Researcher: The target is a PhoH-like protein, with this sequence: MSQTTSQANRIITLTLEPNDPRRLANLSGQRDEHFKLIEERLGVTLRNRGNTFQLAGPGARSKAAANVLERLYRETEASDLTPDMVHLFLQESGLEAIEEEEDAIGDSDLLMRTPKALIKPRGQNQQSYVASIRAHDINFGIGPAGTGKTYLAVAAAVEALNRQEVRRILLVRPAVEAGEKLGFLPGDLAQKIDPYLRPLYDALYEMIGFEQVNKLIERQVIEIAPLAYMRGRTLNNAYIILDESQNTTREQMKMFLTRIGFGSTAVITGDVTQVDLPRGQSSGLIQVLDVLKDTQGIGVTHFAAKDVVRHPLVQRIIEAYDHFEAEQEDAERARREQRDARREAQAEERQIRKSQSQGPADYGESS

The starting minibinder is: SIMARIRRLVRRLKRLLRRIDRLYAELLRALFGGGGTPAEIRRLRREAREATEAAFRTSDRLERAIRRFLS

Structure prediction before any mutation:
């Protein structure tokens, strides 16, 4: 009921005080470019007469638009607005929360629903990764630190557990030698000893909640273990994540893959820049990617540098600047083409006048 | 001004991201396509890690600058 009320179309009338034609021109931007940005980003229709505005759209979006206009108008007193400033104010409009609520109402295939969080992959590579994870039993997420490859794998595992598609989650590390001795310690102690475990526990706490995670670990529904723990076992009905897989030997990677049993799903994450193996040993991740490159039923996602940006605000700003610069480049190209066309026309006209002005004998210089 | 700082940080972050993409492409060619010496592979790994760390720091600074501007 309350969600339906926030989705209902409304017309909000807003009067911006004081009525200052210079600030209103600043607010609108050239050819209403700022108003068009607000309309496009928030999904509203904006009309105004002088300082009186009508904002039409879903109620939460119309309210966000009114708030953005008020904030932008205050800013016009201090400075000339630019499209990048408008994009910054739109980030504080509450639009992300509105979109998350709308997505939660709809059946978006890209969203991962966990008990405490709604996880949205950002950008094409993260979206392809999530889609691949859902379509395949074995998936590789390969890329630099900070791209979300492990975070999204954990989210998918939590979602699968919550939907009862698997009976447990197994988070596996190849464990440099010391880590194998410490693999069964309580979670809070393990985090202090192995800094790579902290991001895993932080993700679980965010998605499930501190108390419930600890209960699930105690019941061994969630298990964090070194790779050696997999020997002699076949894991059925489990969601298995092998993290830091660049640090496996060829034998370890082969062993891991053979332990994935009936009803199980595996995600293998790694970073080819972070290999930490004894001299002379090659990474099992690098070998397996080469061996499996043409194998059906296995998903492989390569993340790019742009996926390193983990602050949603920063990612949206970088994307906005990319669009702004692309539009500026297109406009500059169009103006350059017009100038070149005018120059050619003027040169042609001068050439015609020159030939009509009693024909000098040096016509052979053209071309 | 805070906007000038934001614009500089955006440009720096975009340059770092392009550099990381280039280094990863070179590293993958050296690892899978052959022709990379062990010394070249070590250099590419180091430079990719360093650029990635710089991108993290720049991203954090940019996020703080944006929050300051909007506060």
């Amino acid at each position: 009921m309350s969600q339906t009320t926030s989705q209902a179309n409304r017309i909000i009338t807003l009067t911006l005080e004081p009525n200052d034609p210079r600030r209103l021109a600043n607010l609108s931007g050239q050819r209403d470019e700022h108003f068009k940005l607000i309309e496009e980003r928030l999904g509203v229709t904006l009309r105004n007469r002088g300082n009186t505005f009508q904002l039409a759209g879903p109620g939460a979006r119309s309210k966000a638009a009114a708030n953005v206009l008020e904030r932008l108008y205050r800013e016009t007193e201090a400075s000339d607005l630019t499209p990048d400033m408008v994009h910054l104010f739109l980030q504080e409009s509450g639009l992300e929360a509105i979109e998350e609520e709308e997505d939660a109402i709809g059946d978006s295939d890209l969203l991962m629903r966990t008990p405490k969080a709604l996880i949205k992959p950002r950008g094409q590579n993260q979206q392809s990764y999530v889609a691949s994870i859902r379509a395949h039993d074995i998936n590789f997420g390969i890329g630099p630190a900070g791209t979300g490859k492990t975070y999204l794998a954990v989210a998918a595992a939590v979602e699968a557990l919550n939907r009862q598609e698997v009976r447990r989650i197994l988070l596996v590390r190849p464990a440099v030698e010391a880590g194998e001795k410490l693999g069964f310690l309580p979670g809070d102690l393990a985090q202090k000893i192995d800094p790579y475990l902290r991001p895993l526990y932080d993700a679980l706490y965010e998605m499930i909640g501190f108390e419930q995670v600890n209960k699930l670990i105690e019941r061994q529904v969630i298990e964090i273990a070194p790779l050696a723990y997999m020997r002699g076992r076949t894991l059925n009905n489990a969601y298995i994540i092998l993290d830091e897989s660049q640090n496996t030997t060829r034998e370890q990677m082969k062993m891991f893959l053979t332990r994935i049993g009936f009803g199980s799903t595996a995600v293998i994450t790694g970073d080819v820049t972070q290999v930490d193996l004894p001299r002379g040993q090659s990474s099992g991740l690098i070998q397996v990617l080469d061996v499996l490159k043409d194998t059906q039923g296995i998903g492989v996602t390569h993340f790019a540098a742009k996926d390193v940006v983990r602050h949603p605000l920063v990612q949206r700003i970088i994307e906005a600047y990319d669009h702004f610069e692309a539009e500026q480049e297109d406009a500059e190209r169009a103006r350059r083409e017009q100038r070149d066309a005018r120059r050619e026309a003027q040169a042609e006209e001068r050439q015609i006048r020159k030939s009509q002005s009693q024909g000098p004998a040096d016509y052979g210089e053209s071309s | 001004s805070i906007m000038a700082r934001i614009r500089r940080l955006v440009r720096r972050l975009k340059r770092l991201l392009r550099r990381i993409d280039r280094l990863y492409a070179e590293l993958l060619r050296a690892l899978f396509g052959g022709g990379g010496t062990p010394a070249e592979i070590r250099r590419l790994r180091r430079e990719a890690r360093e650029a990635t760390e710089a991108a993290f720091r720049t991203s954090d600074r940019l996020e703080r600058a944006i929050r300051r501007f909007l506060s």

Modeller: All structures and binding changes here come from computer predictions, with nothing measured in the lab.

Researcher: Should I prioritize I20L/F69Y when choosing which binders to make?

Modeller: There is no particular reason to; predicted binding is about unchanged. On the binder's first helix, Leu20 keeps isoleucine's contact with target Ala305 and adds Val308. On the second helix, Tyr69 stays against target Leu88 and Phe89, and its hydroxyl hydrogen-bonds to Glu75, but the contact with Met85 goes. The starting design remains the parent sequence.

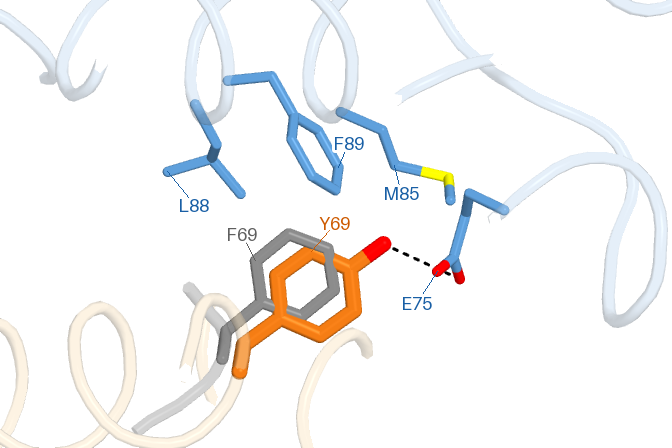
F69Y beside target Glu75, Met85, Leu88 and Phe89, with the old side chain gray, the new one orange and target residues blue. In every panel, a dashed line is a polar contact in that particular model; a bond that most other predictions lack is treated as absent in the text.

Researcher: Does the L28W variant bind more or less avidly than the parent sequence?

Modeller: More avidly, in the prediction. Leu28, late in the first helix, touches only target Val272. Tryptophan keeps that contact and reaches Ile142, Ile286, Leu289 and His302, so its broad ring probably fills a largely hydrophobic hollow that leucine leaves open. Binder Tyr24 also gains a hydrogen bond to target Thr273. L28W joins the parent sequence.

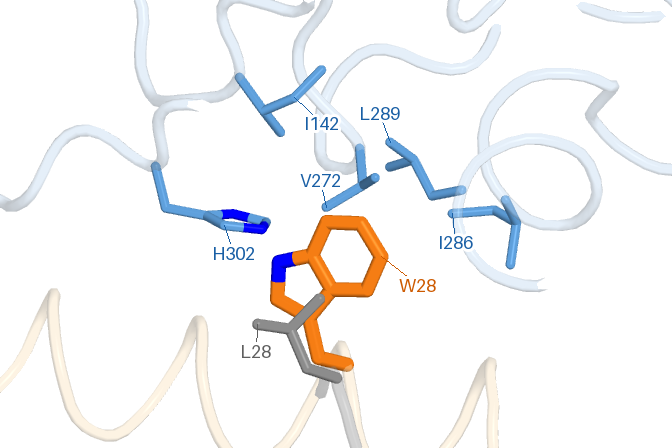
L28W among target Ile142, Val272, Ile286, Leu289 and His302.

Researcher: Does R45I improve binding to the target?

Modeller: No, it makes predicted binding worse. From the second helix, Arg45 hydrogen-bonds to the backbone of target Val272 and lies against Thr273 and Val275. Isoleucine retains only the Thr273 contact. This loop seems to need a long side chain with a polar tip, so arginine stays.

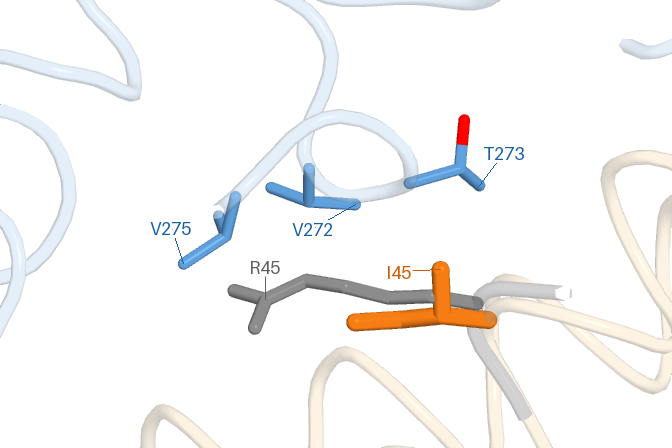
R45I next to target Val272, Thr273 and Val275.

Researcher: Relative to the parent sequence, is L13F a tighter or a looser binder?

Modeller: Looser, according to the model. Leu13, midway along the first helix, rests on target Ile318. Phenylalanine does too and adds Val309, but binder Leu17 loses its own contact with Val309. The ring may simply displace a neighbour that already does the job. Leucine is kept.

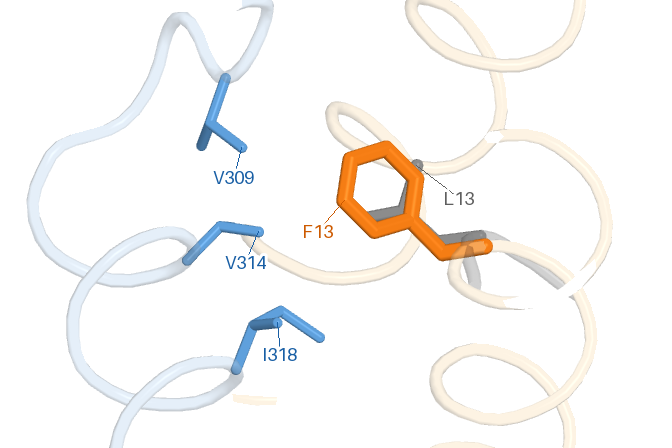
L13F with target Val309, Val314 and Ile318.

Researcher: Is I66W a favourable change for binding?

Modeller: No, it is predicted to be unfavourable. Tryptophan meets the same target residues as Ile66 on the second helix: Leu88, Leu313 and Ile317. Around it, binder Met3 loses target Met85, Phe69 loses Leu88, and Arg7 loses its hydrogen bond to Thr82. Despite some new contacts elsewhere, the bulk appears to push neighbours out of place, and the mutation is dropped.

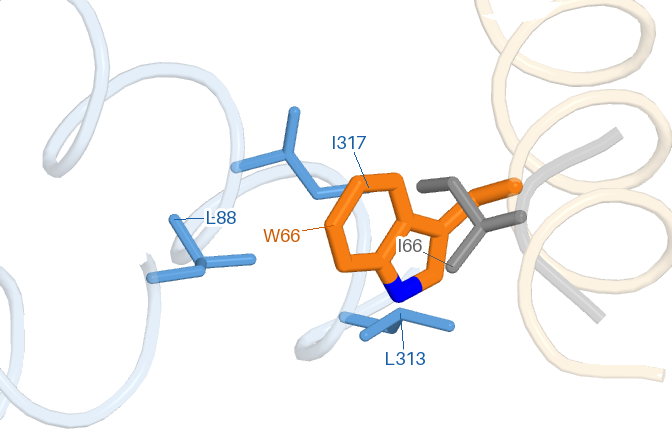
I66W facing target Leu88, Leu313 and Ile317.

Researcher: Would you put R49S high on the list to make?

Modeller: No, deprioritize it; computed binding falls. Arg49, on the second helix, hydrogen-bonds to the backbone of target Thr273 and leans on both Thr273 and Gln274. Serine only grazes Gln274 and is probably too short to cover this loop. The parent sequence keeps arginine.

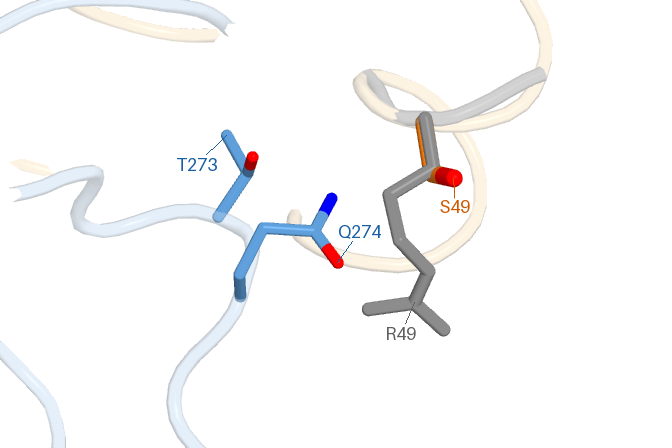
R49S near target Thr273 and Gln274.

Researcher: How avidly does F32A bind compared with the parent sequence?

Modeller: About equally, the model suggests. Phe32, at the end of the first helix, sits against target Asp290, while alanine just brushes Ile286. Nearby contacts reshuffle, with binder Tyr24 losing hydrogen bonds and Leu31 gaining target Val275. The ring seems to contribute little at this edge, but removing it brings no gain, so it stays.

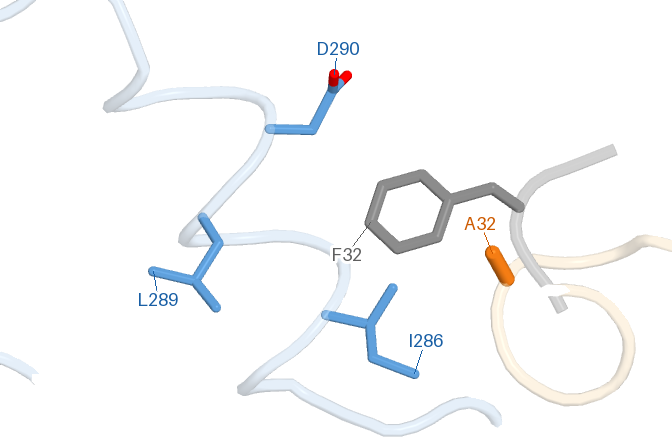
F32A alongside target Ile286, Leu289 and Asp290.

Researcher: Does S59D/E63Y improve binding?

Modeller: Yes, predicted binding improves. Both positions are on the second helix. Ser59 hardly reaches the target, whereas aspartate contacts Val309 and hydrogen-bonds to His311 and the Arg310 backbone, although binder Asp60 gives up its own bond to His311. Tyr63 keeps glutamate's contacts with target His311 and Val314 and adds Leu313.

A carboxylate plausibly suits the loop's hydrogen-bond donors, and a ring the hydrophobic helix beside it. Neither mutation is tested alone, so the credit belongs to the pair, and both enter the parent sequence.

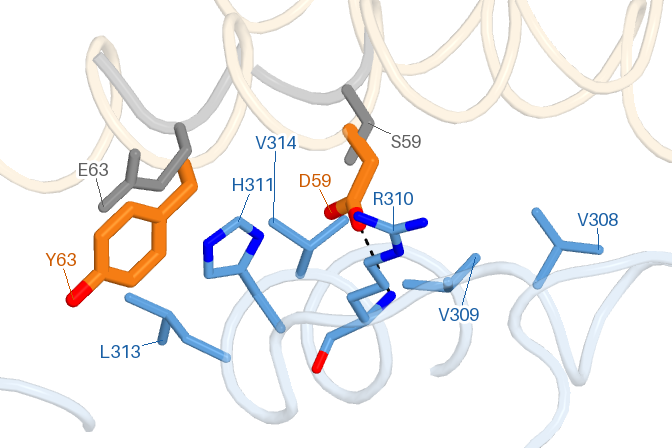
S59D/E63Y with target Val309, Arg310, His311, Leu313 and Val314.

Researcher: Is R49Y/F56M tighter or looser than the parent sequence?

Modeller: Neither; modelled affinity is roughly the same. On the second helix, Tyr49 still touches target Gln274 but loses arginine's grip on Thr273. Met56 keeps phenylalanine's contacts with target Ala145 and Val308 while losing Gly146 and Arg310. These losses don't explain the even result. Given the serine variant, size may matter more at position 49 than the hydrogen bond, though the paired mutation leaves that uncertain. Neither is adopted.

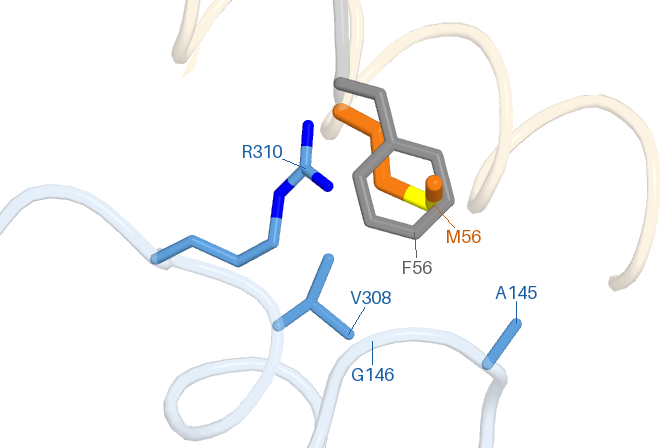
F56M beside target Ala145, Gly146, Val308 and Arg310.

Researcher: Would L17F be favourable for binding?

Modeller: No, the prediction is strongly unfavourable. In the middle of the first helix, both leucine and phenylalanine touch target Ala305, Lys306 and Val309. Elsewhere, binder Lys14 loses its contact with target Ile318, Arg49 its packing against Thr273, and Thr52 its contact with Val308. The rigid ring may wedge the surfaces apart, though the contacts hardly account for so large a drop. Leu17 stays.

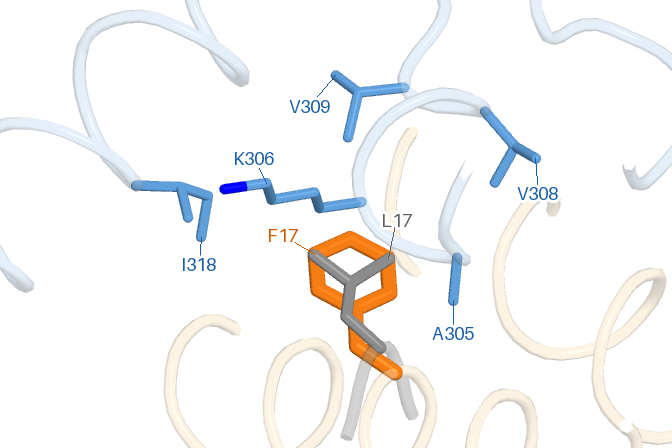
L17F with target Ala305, Lys306, Val308, Val309 and Ile318.

Researcher: Should M3F be a priority?

Modeller: No, binding is expected to fall. Met3, at the start of the first helix, lies across target Asp84, Met85 and Leu88. Phenylalanine trades Asp84 for Glu75, while binder Arg7 loses its bond to target Thr82 and Leu70 loses Leu88. Flexible methionine probably fits this shared surface better than a ring, and it is retained.

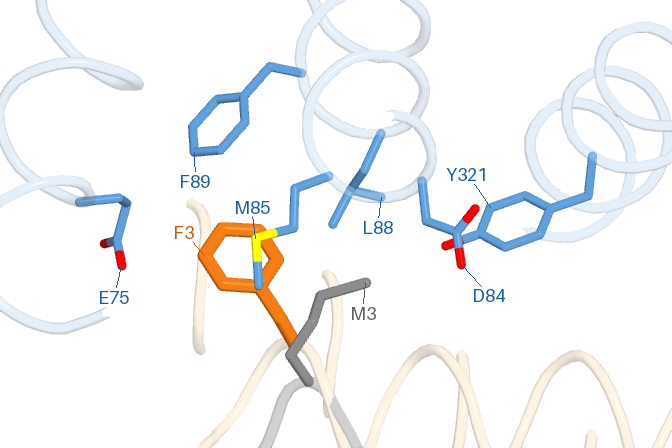
M3F near target Glu75, Asp84, Met85 and Leu88.

Researcher: Does the R7Q variant bind less or more avidly than the parent sequence?

Modeller: Less avidly, by prediction. Arg7, a turn further along the first helix, forms a salt bridge with target Asp84 and a hydrogen bond to Thr82. Glutamine hydrogen-bonds to Asp84 but has no charge to pair with it, and it misses Thr82. Those losses likely explain the decline, and arginine stays.

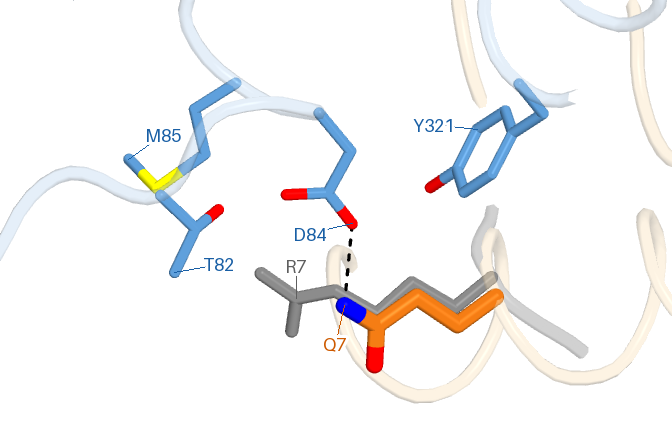
R7Q with target Thr82, Asp84, Met85 and Tyr321.

Researcher: Does R7N improve binding?

Modeller: No, computed binding is worse. The shorter asparagine loses both target Thr82 and Asp84 and hydrogen-bonds to Tyr321 instead. With both neutral amides falling short, this position seems to need arginine's charge and reach. The parent sequence is unchanged.

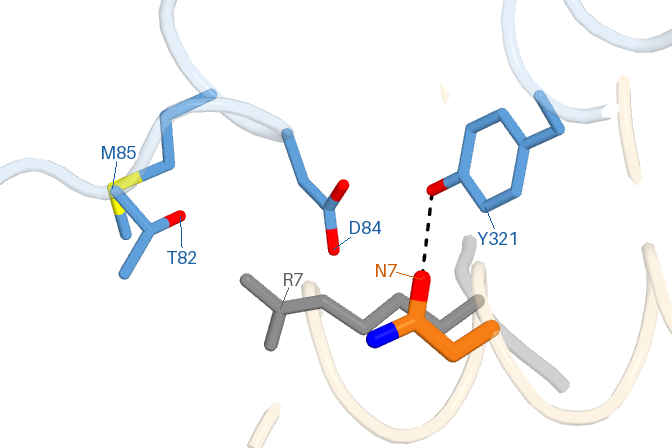
R7N with target Thr82, Asp84, Met85 and Tyr321.

Researcher: Against the parent sequence, is M3A/V10I tighter or looser?

Modeller: Much looser, in the model. On the first helix, Ala3 keeps only target Met85, giving up Asp84 and Leu88. Ile10 keeps valine's contact with target Tyr321 but loses Ile318. Binder Arg7 and Leu70 also lose hydrogen bonds to target Thr82 and Arg71, respectively. This whole end of the interface appears to loosen, but the round cannot divide the blame between the mutations. Both are discarded.

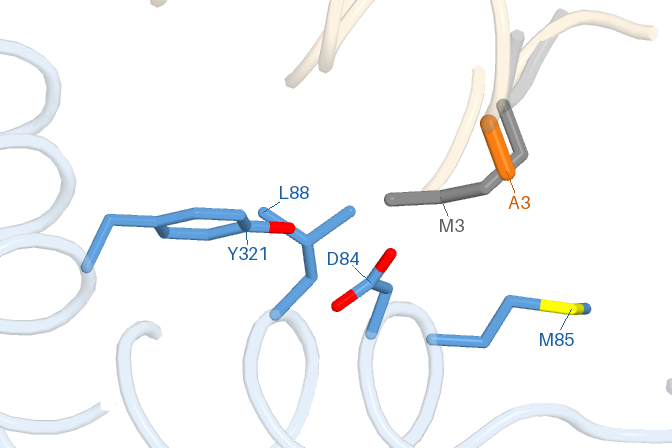
M3A beside target Asp84, Met85, Leu88 and Tyr321.

Researcher: Is I66F a favourable mutation?

Modeller: No, it is modelled as unfavourable. Phenylalanine keeps isoleucine's contacts with target Leu88, Leu313 and Ile317 and adds Glu92. However, binder Leu70, a turn away, loses Leu88 and its backbone hydrogen bond to target Arg71. As with tryptophan, a ring here seems to crowd its neighbours, so it is not carried forward.

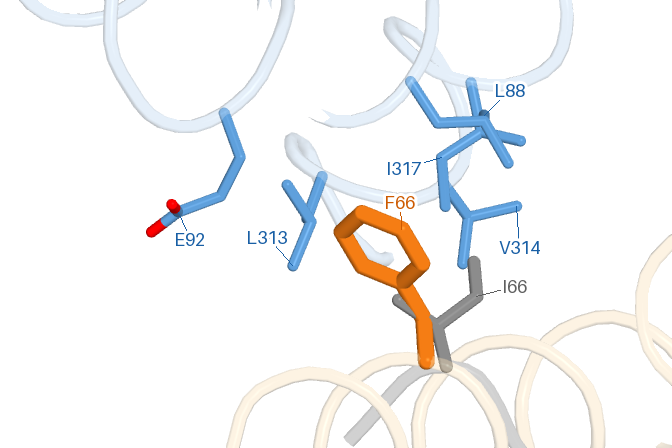
I66F among target Leu88, Glu92, Leu313, Val314 and Ile317.

Researcher: Should I prioritize I66G?

Modeller: Yes, prioritize it; predicted binding rises. Glycine gives up target Leu88 and only skims Leu313 and Ile317. Its neighbours take up the slack: binder Leu62 and Leu70 gain target Ile317, and Asp59 gains Val314, although Val10 and Leu17 on the first helix lose contacts. Removing the side chain may let the second helix settle closer, which also fits both aromatic variants faring worse. Glycine usually destabilizes helices, so that is a caution, but I66G joins the parent sequence.

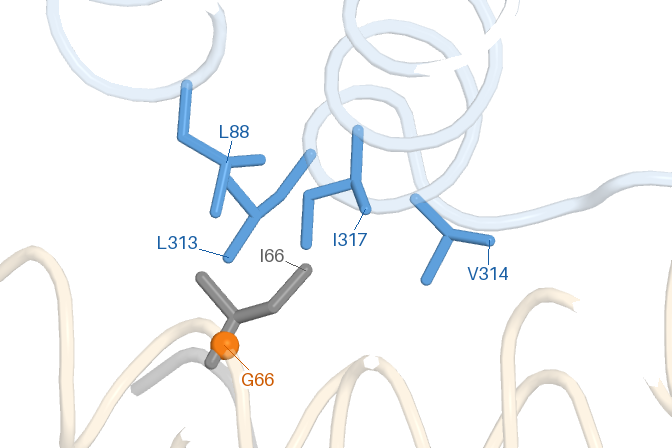
I66G facing target Leu88, Leu313, Val314 and Ile317.

Researcher: Does K14Y/I20Y bind more or less avidly than the parent sequence?

Modeller: Far less avidly, the prediction says. Both sit on the first helix. Tyr14 still touches target Ile318, but replaces lysine's salt bridges to Asp322 and Glu325 with a hydrogen bond to Asp322. Tyr20 extends beyond target Ala305 to Pro144 and Thr273, while binder Tyr24 loses Pro144 and its bond to Asp271. Lost charge pairing, crowding of Tyr24, or both could be responsible. Neither mutation is kept.

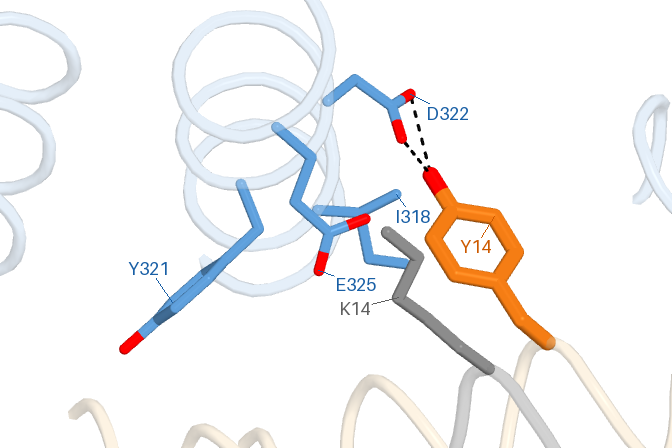
K14Y next to target Ile318, Tyr321, Asp322 and Glu325.

Researcher: Which design is best overall?

Modeller: It is L28W/S59D/E63Y/I66G, predicted to bind far better than the start, with a confidently modelled interface. Its sequence is: SIMARIRRLVRRLKRLLRRIDRLYAELWRALFGGGGTPAEIRRLRREAREATEAAFRTDDRLYRAGRRFLS

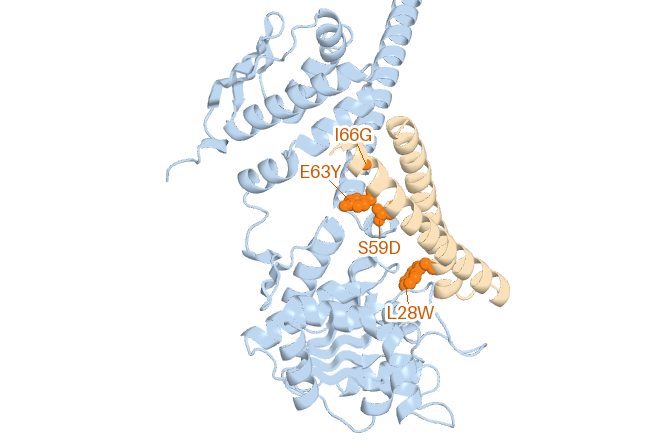
The whole final complex, with the target pale blue, the binder pale orange and side chains that differ from the start as orange spheres.

Researcher: What does this target want from a binder?

Modeller: The predictions favor a large aromatic at binder position 28, reaching target Val272, Leu289 and His302. They also favor Asp59 and Tyr63 together, against the target's Arg310 and His311 loop and the adjoining helix.

Long, positive side chains suit several polar sites: binder Arg7 at target Asp84, Arg45 at the Val272 backbone, and probably Lys14 at Asp322 and Glu325. Binder position 49 appears to need enough size to reach target Gln274, while the ring at 32 looks dispensable.

Elsewhere, the predictions favor methionine at binder position 3, leucine at 13 and 17, and glycine at 66, leaving Leu62 and Leu70 room to meet target Ile317. They argue against aromatic rings at 3, 13, 17 and 66, above all at 17, and against shortening the arginines at 7 and 45.